# Swapping residues in a minibinder against a Bacillales nuclease toxin domain

The target was an HNH/Endo VII superfamily nuclease toxins domain-containing protein from Bacillales.

Target sequence: MKDATLHMTKKIEGEAIDRIPKSSNSSIKGTGKAKFSTNNLPKDPKELINNGWKDVTPEGMAKNTNSREFIDPETGMKVRFDPGKPGANGFEGKDHYHVYNPNSTGKRDYYLDVNGNPVPKGSKASHIEP

Starting binder sequence: MSEKVRKLLDEFLEAAMTGDGPPLMYDIVVDELDKDELKEFYEAYKEAVKHLNIDPALVEYFIEELEEDLAQ

The two are predicted to dock like this:
């Protein structure tokens, strides 16, 4: 009886240890210079490149717009940088990022907010000012 | 096509032709339109780009985005 109880407790602890999420190891911990986070994005997106991120801007966007997309190859964190439109009001007039939600199921959870919470495409919270 | 859809389409096409914020304008379109309206937008967009001077690579990018958003 006592040994069975102790075995179950040990098994539960082992299972919890084995379930350490990979995403927590790859995303927010930012322990090296190769990591940024939703609340720690650089004002100049060149700093992403200088820290090992890759420009993955689709060809049509790269050739025809000033928007750029970047990915951290170590964590898979992906962002789009939209330069502010001169003279526009609101977020259109300010440099900002969008952070892609790697677990997105559609437009309602497409981006992450500054706290890393899923938010809809087009929402105010999806615009992250550096 | 509703006036709301026409207005957003005109604004988006202007952004695509000038290169001034098309991804930002696209996110606004998706936020403001319901699925039926977005389908109207998509069909009108495909027709309009046949008559406009927009890089085919940019046109294809947004066709793919629209088809993904409509599939949800």
């Amino acid at each position: 009886m006592k040994d069975a109880t102790l075995h179950m407790t040990k098994k539960i602890e082992g299972e919890a240890i084995d379930r350490i999420p990979k995403s927590s190891n790859s995303s927010i911990k930012g322990t090296g210079k190769a990591k940024f986070s939703t609340n720690n994005l650089p004002k100049d997106p060149k700093e992403l490149i200088n820290n090992g991120w890759k420009d993955v801007t689709p060809e049509g966007m790269a050739k025809n717009t000033n928007s750029r997309e970047f990915i951290d190859p170590e964590t898979g964190m992906k962002v789009r940088f939209d330069p502010g439109k001169p003279g526009a009001n609101g977020f259109e007039g300010k440099d900002h990022y969008h952070v892609y939600n790697p677990n997105s199921t559609g437009k309602r959870d497409y981006y992450l907010d500054v706290n890393g919470n899923p938010v809809p495409k087009g929402s105010k919270a999806s615009h992250i000012e550096p | 096509m509703s006036e709301k859809v026409r207005k957003l389409l005109d604004e988006f096409l202007e952004a695509a032709m000038t290169g001034d914020g098309p991804p930002l304008m696209y996110d606004i379109v998706v936020d403001e339109l319901d699925k039926d309206e977005l389908k109207e937008f998509y069909e009108a967009y495909k027709e309009a780009v046949k008559h406009l001077n927009i890089d085919p690579a940019l046109v294809e990018y947004f066709i793919e985005e629209l088809e993904e958003d409509l599939a949800q």

All structures and binding outcomes here came from computation, and none was measured.

## Step 1: D27→L/D55→E

In binder helix 2, D27 formed a salt bridge with target R80, hydrogen-bonded to Y111 and rested against K121. The binder's loop residue D55 paired with target K63 and hydrogen-bonded to N64. When it came to D27→L/D55→E, predicted binding got far worse than for the starting design, which remained the current lead. No reliable bound arrangement emerged. Losing the charge facing R80 was a plausible cause, though the longer side chain at 55 may also have mattered.

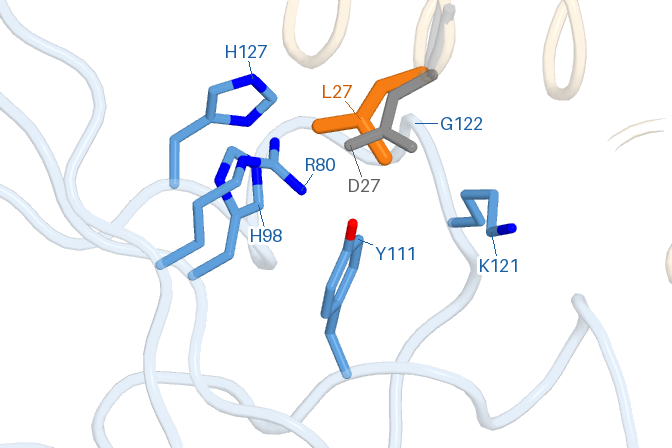
D27→L laid onto the earlier pose, with the old side chain gray, the new one orange and target residues, including R80, Y111 and K121, blue. These views use one predicted model apiece and draw its polar contacts as dashes; a bond that most other predictions lack is treated as absent in the text.

## Step 2: P23→A

Binder P23, early in helix 2, lay against target M61 and R80. With P23→A, the binder was predicted to grip about as well as the current lead, and the swap was dropped. Alanine kept only the R80 contact, but binder L58 and F62 now met target M61, perhaps compensating for the missing ring.

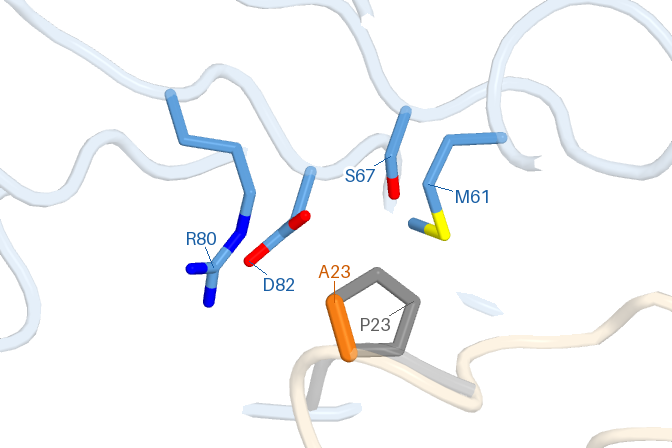
P23→A beside target M61, S67, R80 and D82.

## Step 3: D31→L

D31, further along binder helix 2, touched target G122. The predicted effect of D31→L was neither stronger nor weaker binding, so aspartate stayed. Leucine touched the same glycine and reached nothing new, suggesting that the negative charge was dispensable and that hydrophobicity alone added little.

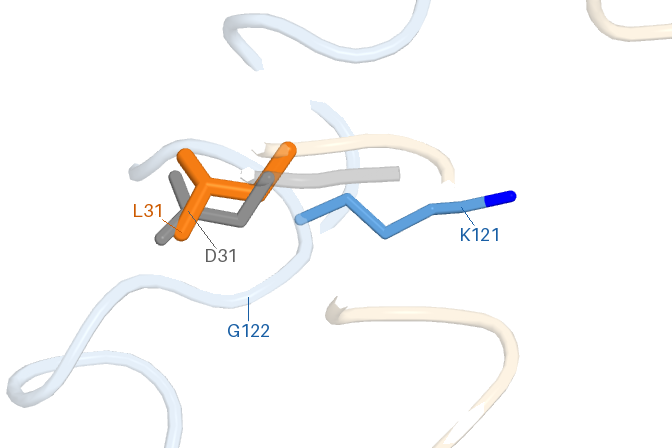
D31→L next to target K121 and G122.

## Step 4: A57→G

A57 in binder helix 4 only grazed target G60. Carrying A57→G, the binder was severely impaired in predicted binding relative to the current lead. It could not be placed on the target with confidence. So faint a contact did not explain the loss, although glycine's flexibility may have loosened the helix.

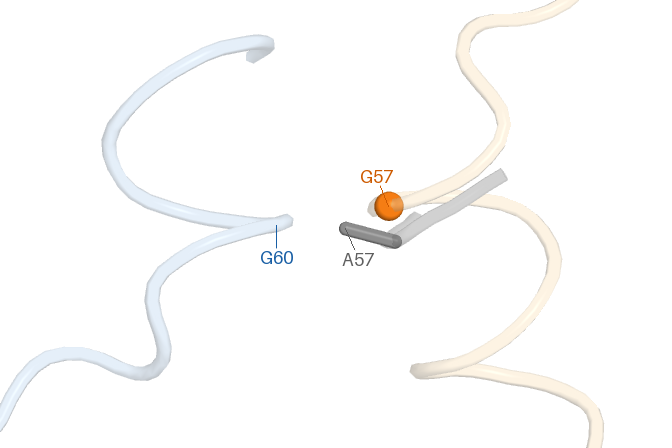
A57→G opposite target G60.

## Step 5: D20→E/D55→L

Both positions lay in binder loops: D20 met target K85 through packing and a backbone hydrogen bond, while D55 engaged target K63 and N64. The D20→E/D55→L variant was predicted to associate far less readily than the current lead. The binder sat differently, with E20 making a backbone hydrogen bond to target N64 and L55 finding no lasting partner. Losing the K63 salt bridge may have freed it to shift, but neither swap was tested alone.

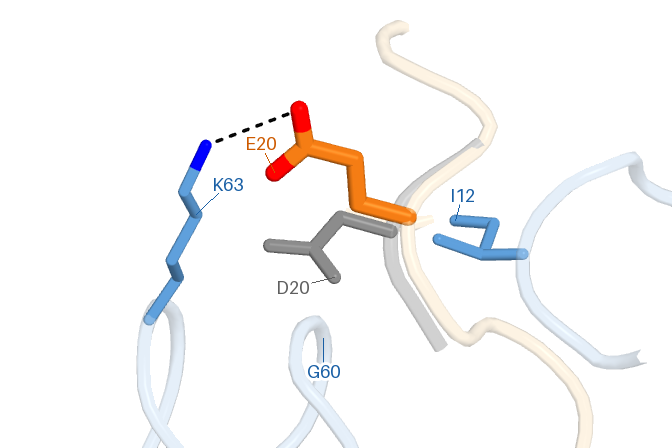
D20→E near target I12, G60 and K63, with the old binder laid onto the variant's pose.

## Step 6: L24→T

L24 in binder helix 2 leaned on target E92 and H96. As for L24→T, computed binding stayed about where it was, and the swap was not kept. Threonine still touched E92, lost H96 and hydrogen-bonded to target D82. A polar bond seemed to make up for reduced packing in this polar patch.

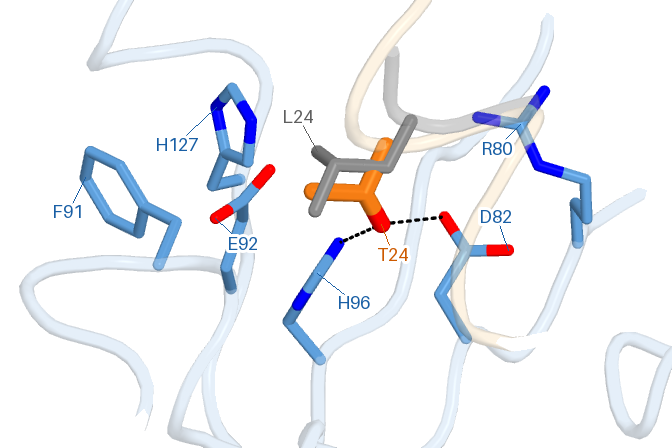
L24→T among target D82, E92 and H96.

## Step 7: L24→Y

The same binder leucine, against target E92 and H96, next became tyrosine. With L24→Y, the modelled grip was far worse than the current lead's. No convincing complex formed. The large, rigid ring probably did not fit the space that had accepted leucine and threonine.

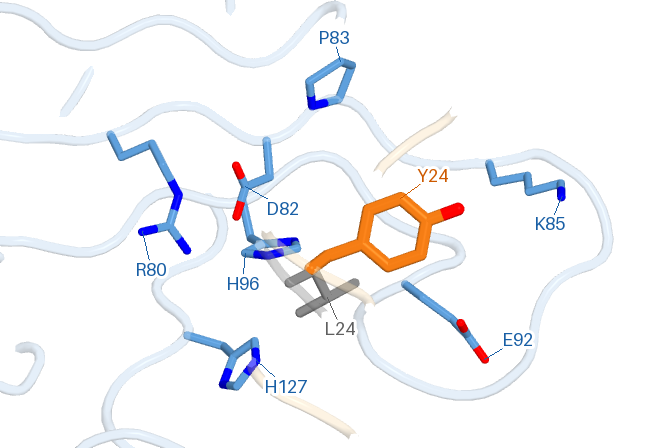
L24→Y with target D82, K85, E92 and H96.

## Step 8: G19→H/G21→Q

In the binder loop before helix 2, G19 skimmed target N64, T65 and N66, and G21 brushed K85. The expected effect of G19→H/G21→Q was much weaker binding, so both glycines stayed. The variant had no dependable placement on the target. Added side chains may have crowded this close approach or strained a turn that needed glycine, and either swap could have been responsible.

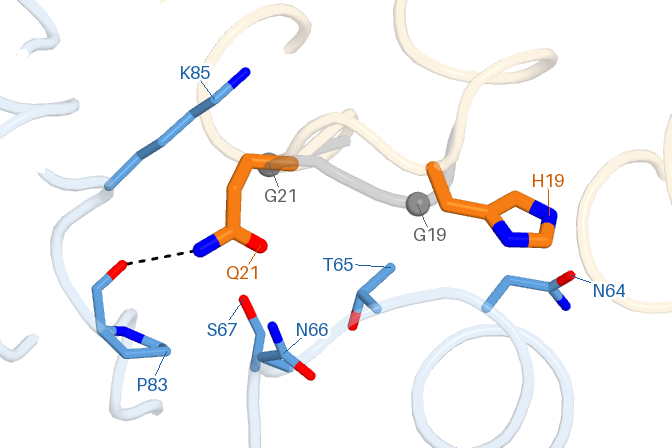
G19→H/G21→Q alongside target N64, T65, N66 and K85.

## Step 9: M25→R/I28→H

In binder helix 2, M25 had no consistent target contact and I28 just reached target E92. Carrying M25→R/I28→H, the binder was improved in predicted binding and became the current lead.

R25 formed a salt bridge with target E92, while H28 had no regular partner. Binder D20 also traded its backbone hydrogen bond to target K85 for a salt bridge. Arginine's long reach to an acidic group offered a reasonable explanation, but the two swaps' contributions were not separated.

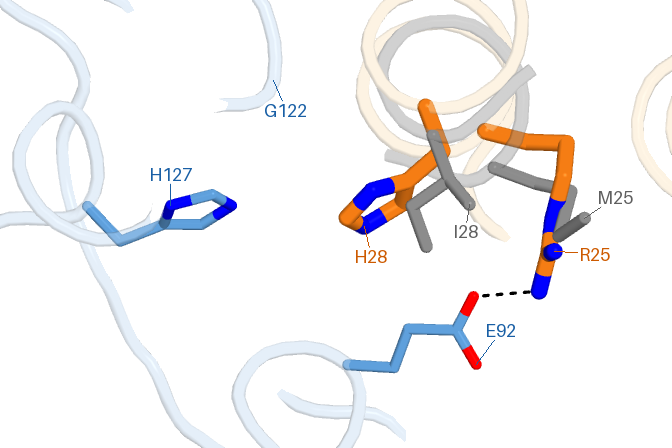
M25→R/I28→H near target E92, G122 and H127.

## Step 10: L24→E

Binder L24 still rested on target E92 and H96. The L24→E variant was predicted to associate more readily than the current lead and replaced it, retaining R25 and H28.

E24 hydrogen-bonded to target H96, H98 and H127 and lay against E92 and H127. A flexible side chain ending in a carboxylate can accept hydrogen bonds from several directions, which appeared to suit this histidine cluster. That gain presumably outweighed repulsion from nearby target D82.

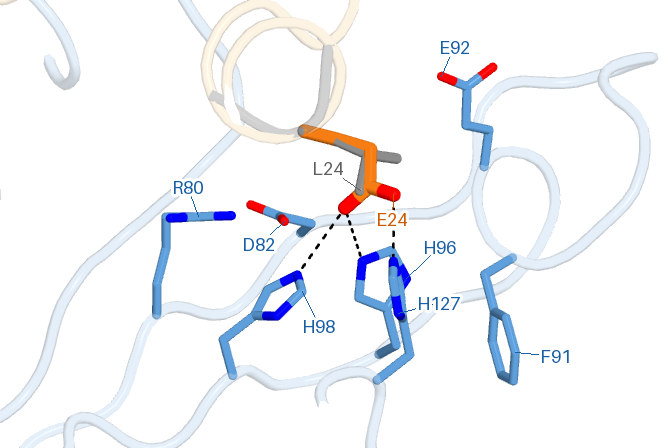
L24→E amid target D82, E92, H96, H98 and H127.

## Step 11: E24→K/A57→W

Binder E24 engaged the target's histidine cluster, and binder A57 now sat against target E59. When it came to E24→K/A57→W, predicted binding got far worse, and the current lead stood. No trustworthy pose was found. Lysine could not accept hydrogen bonds as glutamate had, and tryptophan may have been too bulky at 57; either could account for the loss.

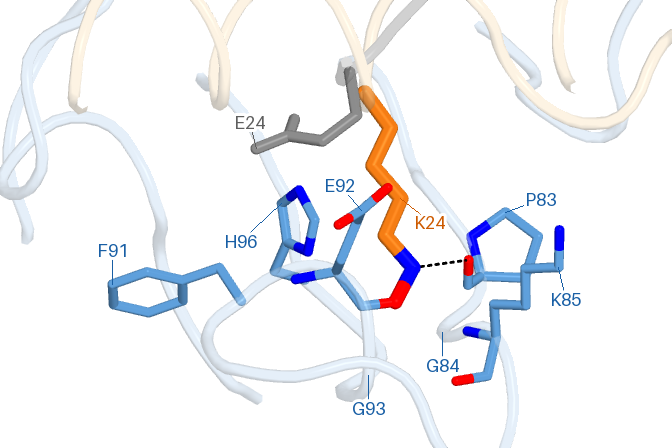
E24→K near target K85, F91, E92 and H96.

## Step 12: E24→Y/D27→G

Binder E24 bonded to the target histidines, while D27, a helical turn away, held target R80 and Y111. With E24→Y/D27→G, the binder was computed to grip far worse than the current lead. Its position on the target became uncertain. Tyrosine at 24 had already fared badly in step 7, and glycine at 27 probably added to the damage by removing a salt bridge and softening the helix.

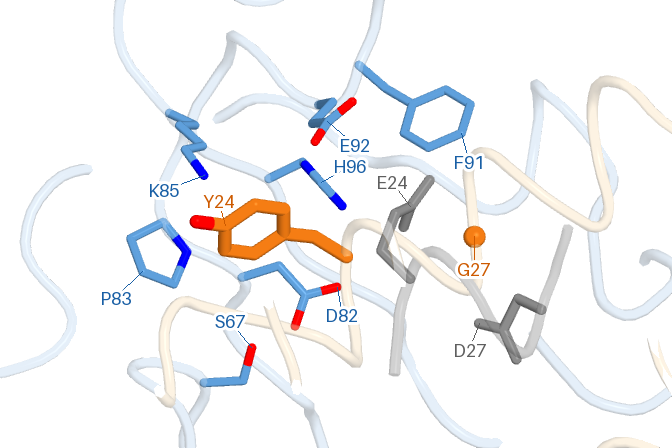
E24→Y/D27→G with target D82, K85, E92 and H96.

## Step 13: Y26→N

Y26 in binder helix 2 made only glancing contact with target K121. The computed effect of Y26→N was weaker binding, so tyrosine was retained. N26 grazed the same lysine, but binder D27 no longer packed against it. The ring may have acted indirectly, steadying the helix or positioning its neighbour.

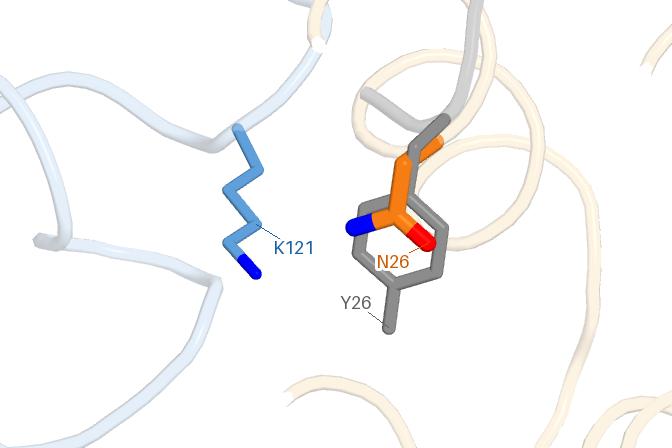
Y26→N beside target K121.

## Step 14: E68→D

E68 in binder helix 4 lay against target K2. Carrying E68→D, the binder was essentially unchanged in predicted binding, and the current lead was kept. The shorter aspartate made no persistent target contact, suggesting that this touch near the target's N-terminus contributed little.

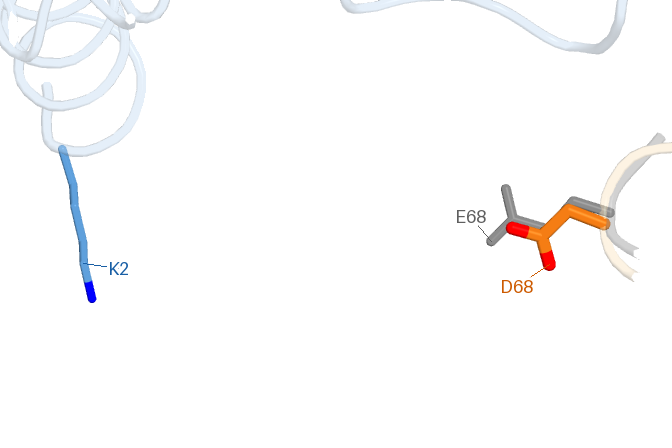
E68→D and target K2.

## Step 15: D27→A/E65→I

Binder D27 engaged target R80, Y111 and K121, while E65 in binder helix 4 formed a salt bridge with target K121 and touched K2. The D27→A/E65→I variant was expected to associate far less readily than the current lead. It yielded no credible complex. Both swaps put nonpolar groups opposite basic target residues, so lost charge pairing was the likely cause, with each swap's share unknown.

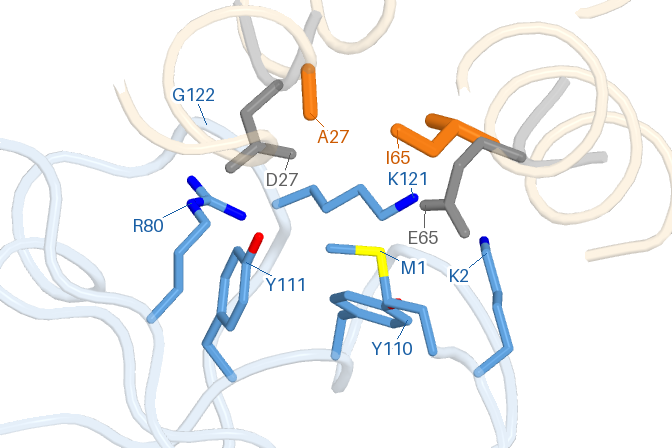
D27→A/E65→I laid onto the earlier pose, near target K2, R80, Y111 and K121.

## Step 16: G19→A/E24→A

Binder G19 skimmed target N64 through N66, and binder E24 hydrogen-bonded to the histidine cluster. As for G19→A/E24→A, modelled binding got far worse than the current lead's.

A19 only brushed target N64, and A24 lost the histidine bonds, scarcely reaching target R80, D82 and E92. Binder P23 gained contact with target T65, while binder L58 left target G60. The missing hydrogen bonds probably mattered, though a cost from replacing the loop glycine could not be excluded.

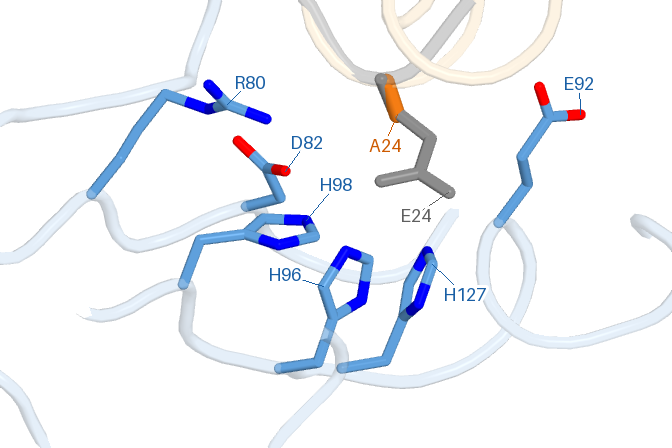
E24→A with target R80, D82, E92, H96, H98 and H127.

## Step 17: D27→L

Binder D27, the partner of target R80, Y111 and K121, was now swapped by itself. With D27→L, the predicted grip was far worse than the current lead's. No bound arrangement could be assigned reliably. Leucine is similar in size to aspartate but offers neither charge nor side-chain hydrogen bonds, which pointed to the carboxylate as the important feature and agreed with steps 1, 12 and 15.

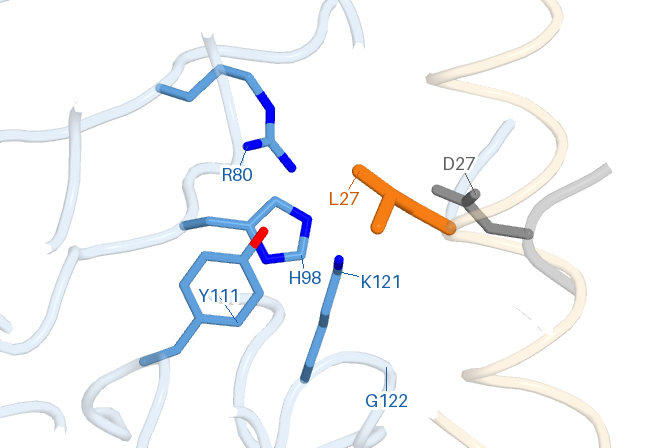
D27→L facing target R80, Y111 and K121.

## Step 18: D31→Y/K35→D

Binder D31 touched only target G122, and K35 in binder helix 3 had no stable target partner. The predicted effect of D31→Y/K35→D was stronger binding, and both swaps joined the current lead.

Y31 spread across target P120, K121, G122 and S123, and D35 formed a salt bridge with target K107. Binder D69 also gained packing and a backbone hydrogen bond with K107. The broad ring covered more of the target loop than leucine had in step 3, while the charge reversal suited a basic neighbour. Either or both may have supplied the gain.

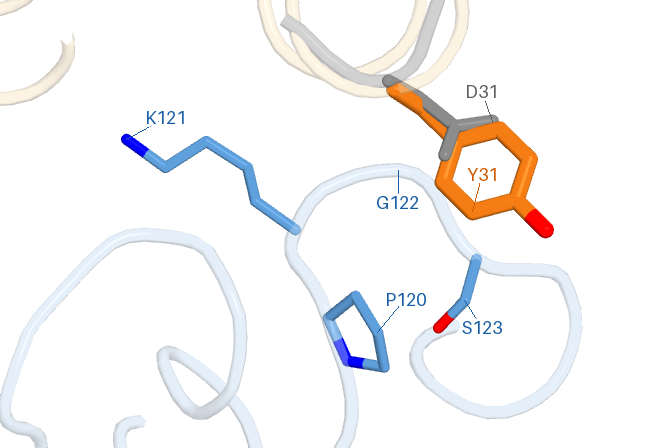
D31→Y beside target P120, K121, G122 and S123.

## The overall best design

The best design carried L24→E/M25→R/I28→H/D31→Y/K35→D. Its predicted binding was far better than the starting design's, and its interface was modelled with confidence.

Final binder sequence: MSEKVRKLLDEFLEAAMTGDGPPERYDHVVYELDDDELKEFYEAYKEAVKHLNIDPALVEYFIEELEEDLAQ

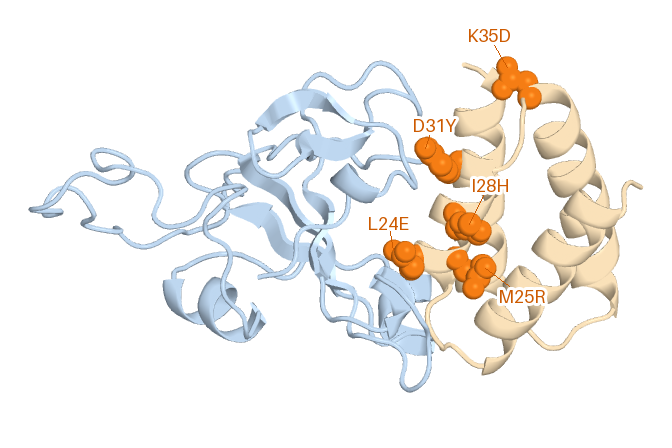
The whole final complex, with the target pale blue, the binder pale orange and side chains that differ from the start as orange spheres.

## What this target wanted from a binder

The predictions favored a largely polar interface centred on binder helix 2. The clearest preferences were aspartate at 27, facing target R80 and Y111, and glutamate at 24, reaching target H96, H98 and H127. Arginine at 25 opposite target E92, tyrosine at 31 over the target's P120–S123 loop and aspartate at 35 opposite target K107 were also favored, although each arrived in a paired swap. Binder H28 had no evident role.

Around that centre, binder D55 paired with target K63, and binder E65 and D69 with target K121. Binder P22, P23, L58 and Y61 supplied packing along the target's P58–T65 stretch. Alanine at 23 and aspartate at 68 were tolerated without benefit.

The predictions argued against removing the binder's acid at 27, placing tyrosine at 24, shrinking Y26 to asparagine or putting glycine at 57. Paired swaps also cautioned, less conclusively, against lysine or alanine at 24, tryptophan at 57, and replacing G19, D20, G21, D55 or E65. Overall, they favored keeping the existing charge pairs and adding side chains matched to the target groups within reach.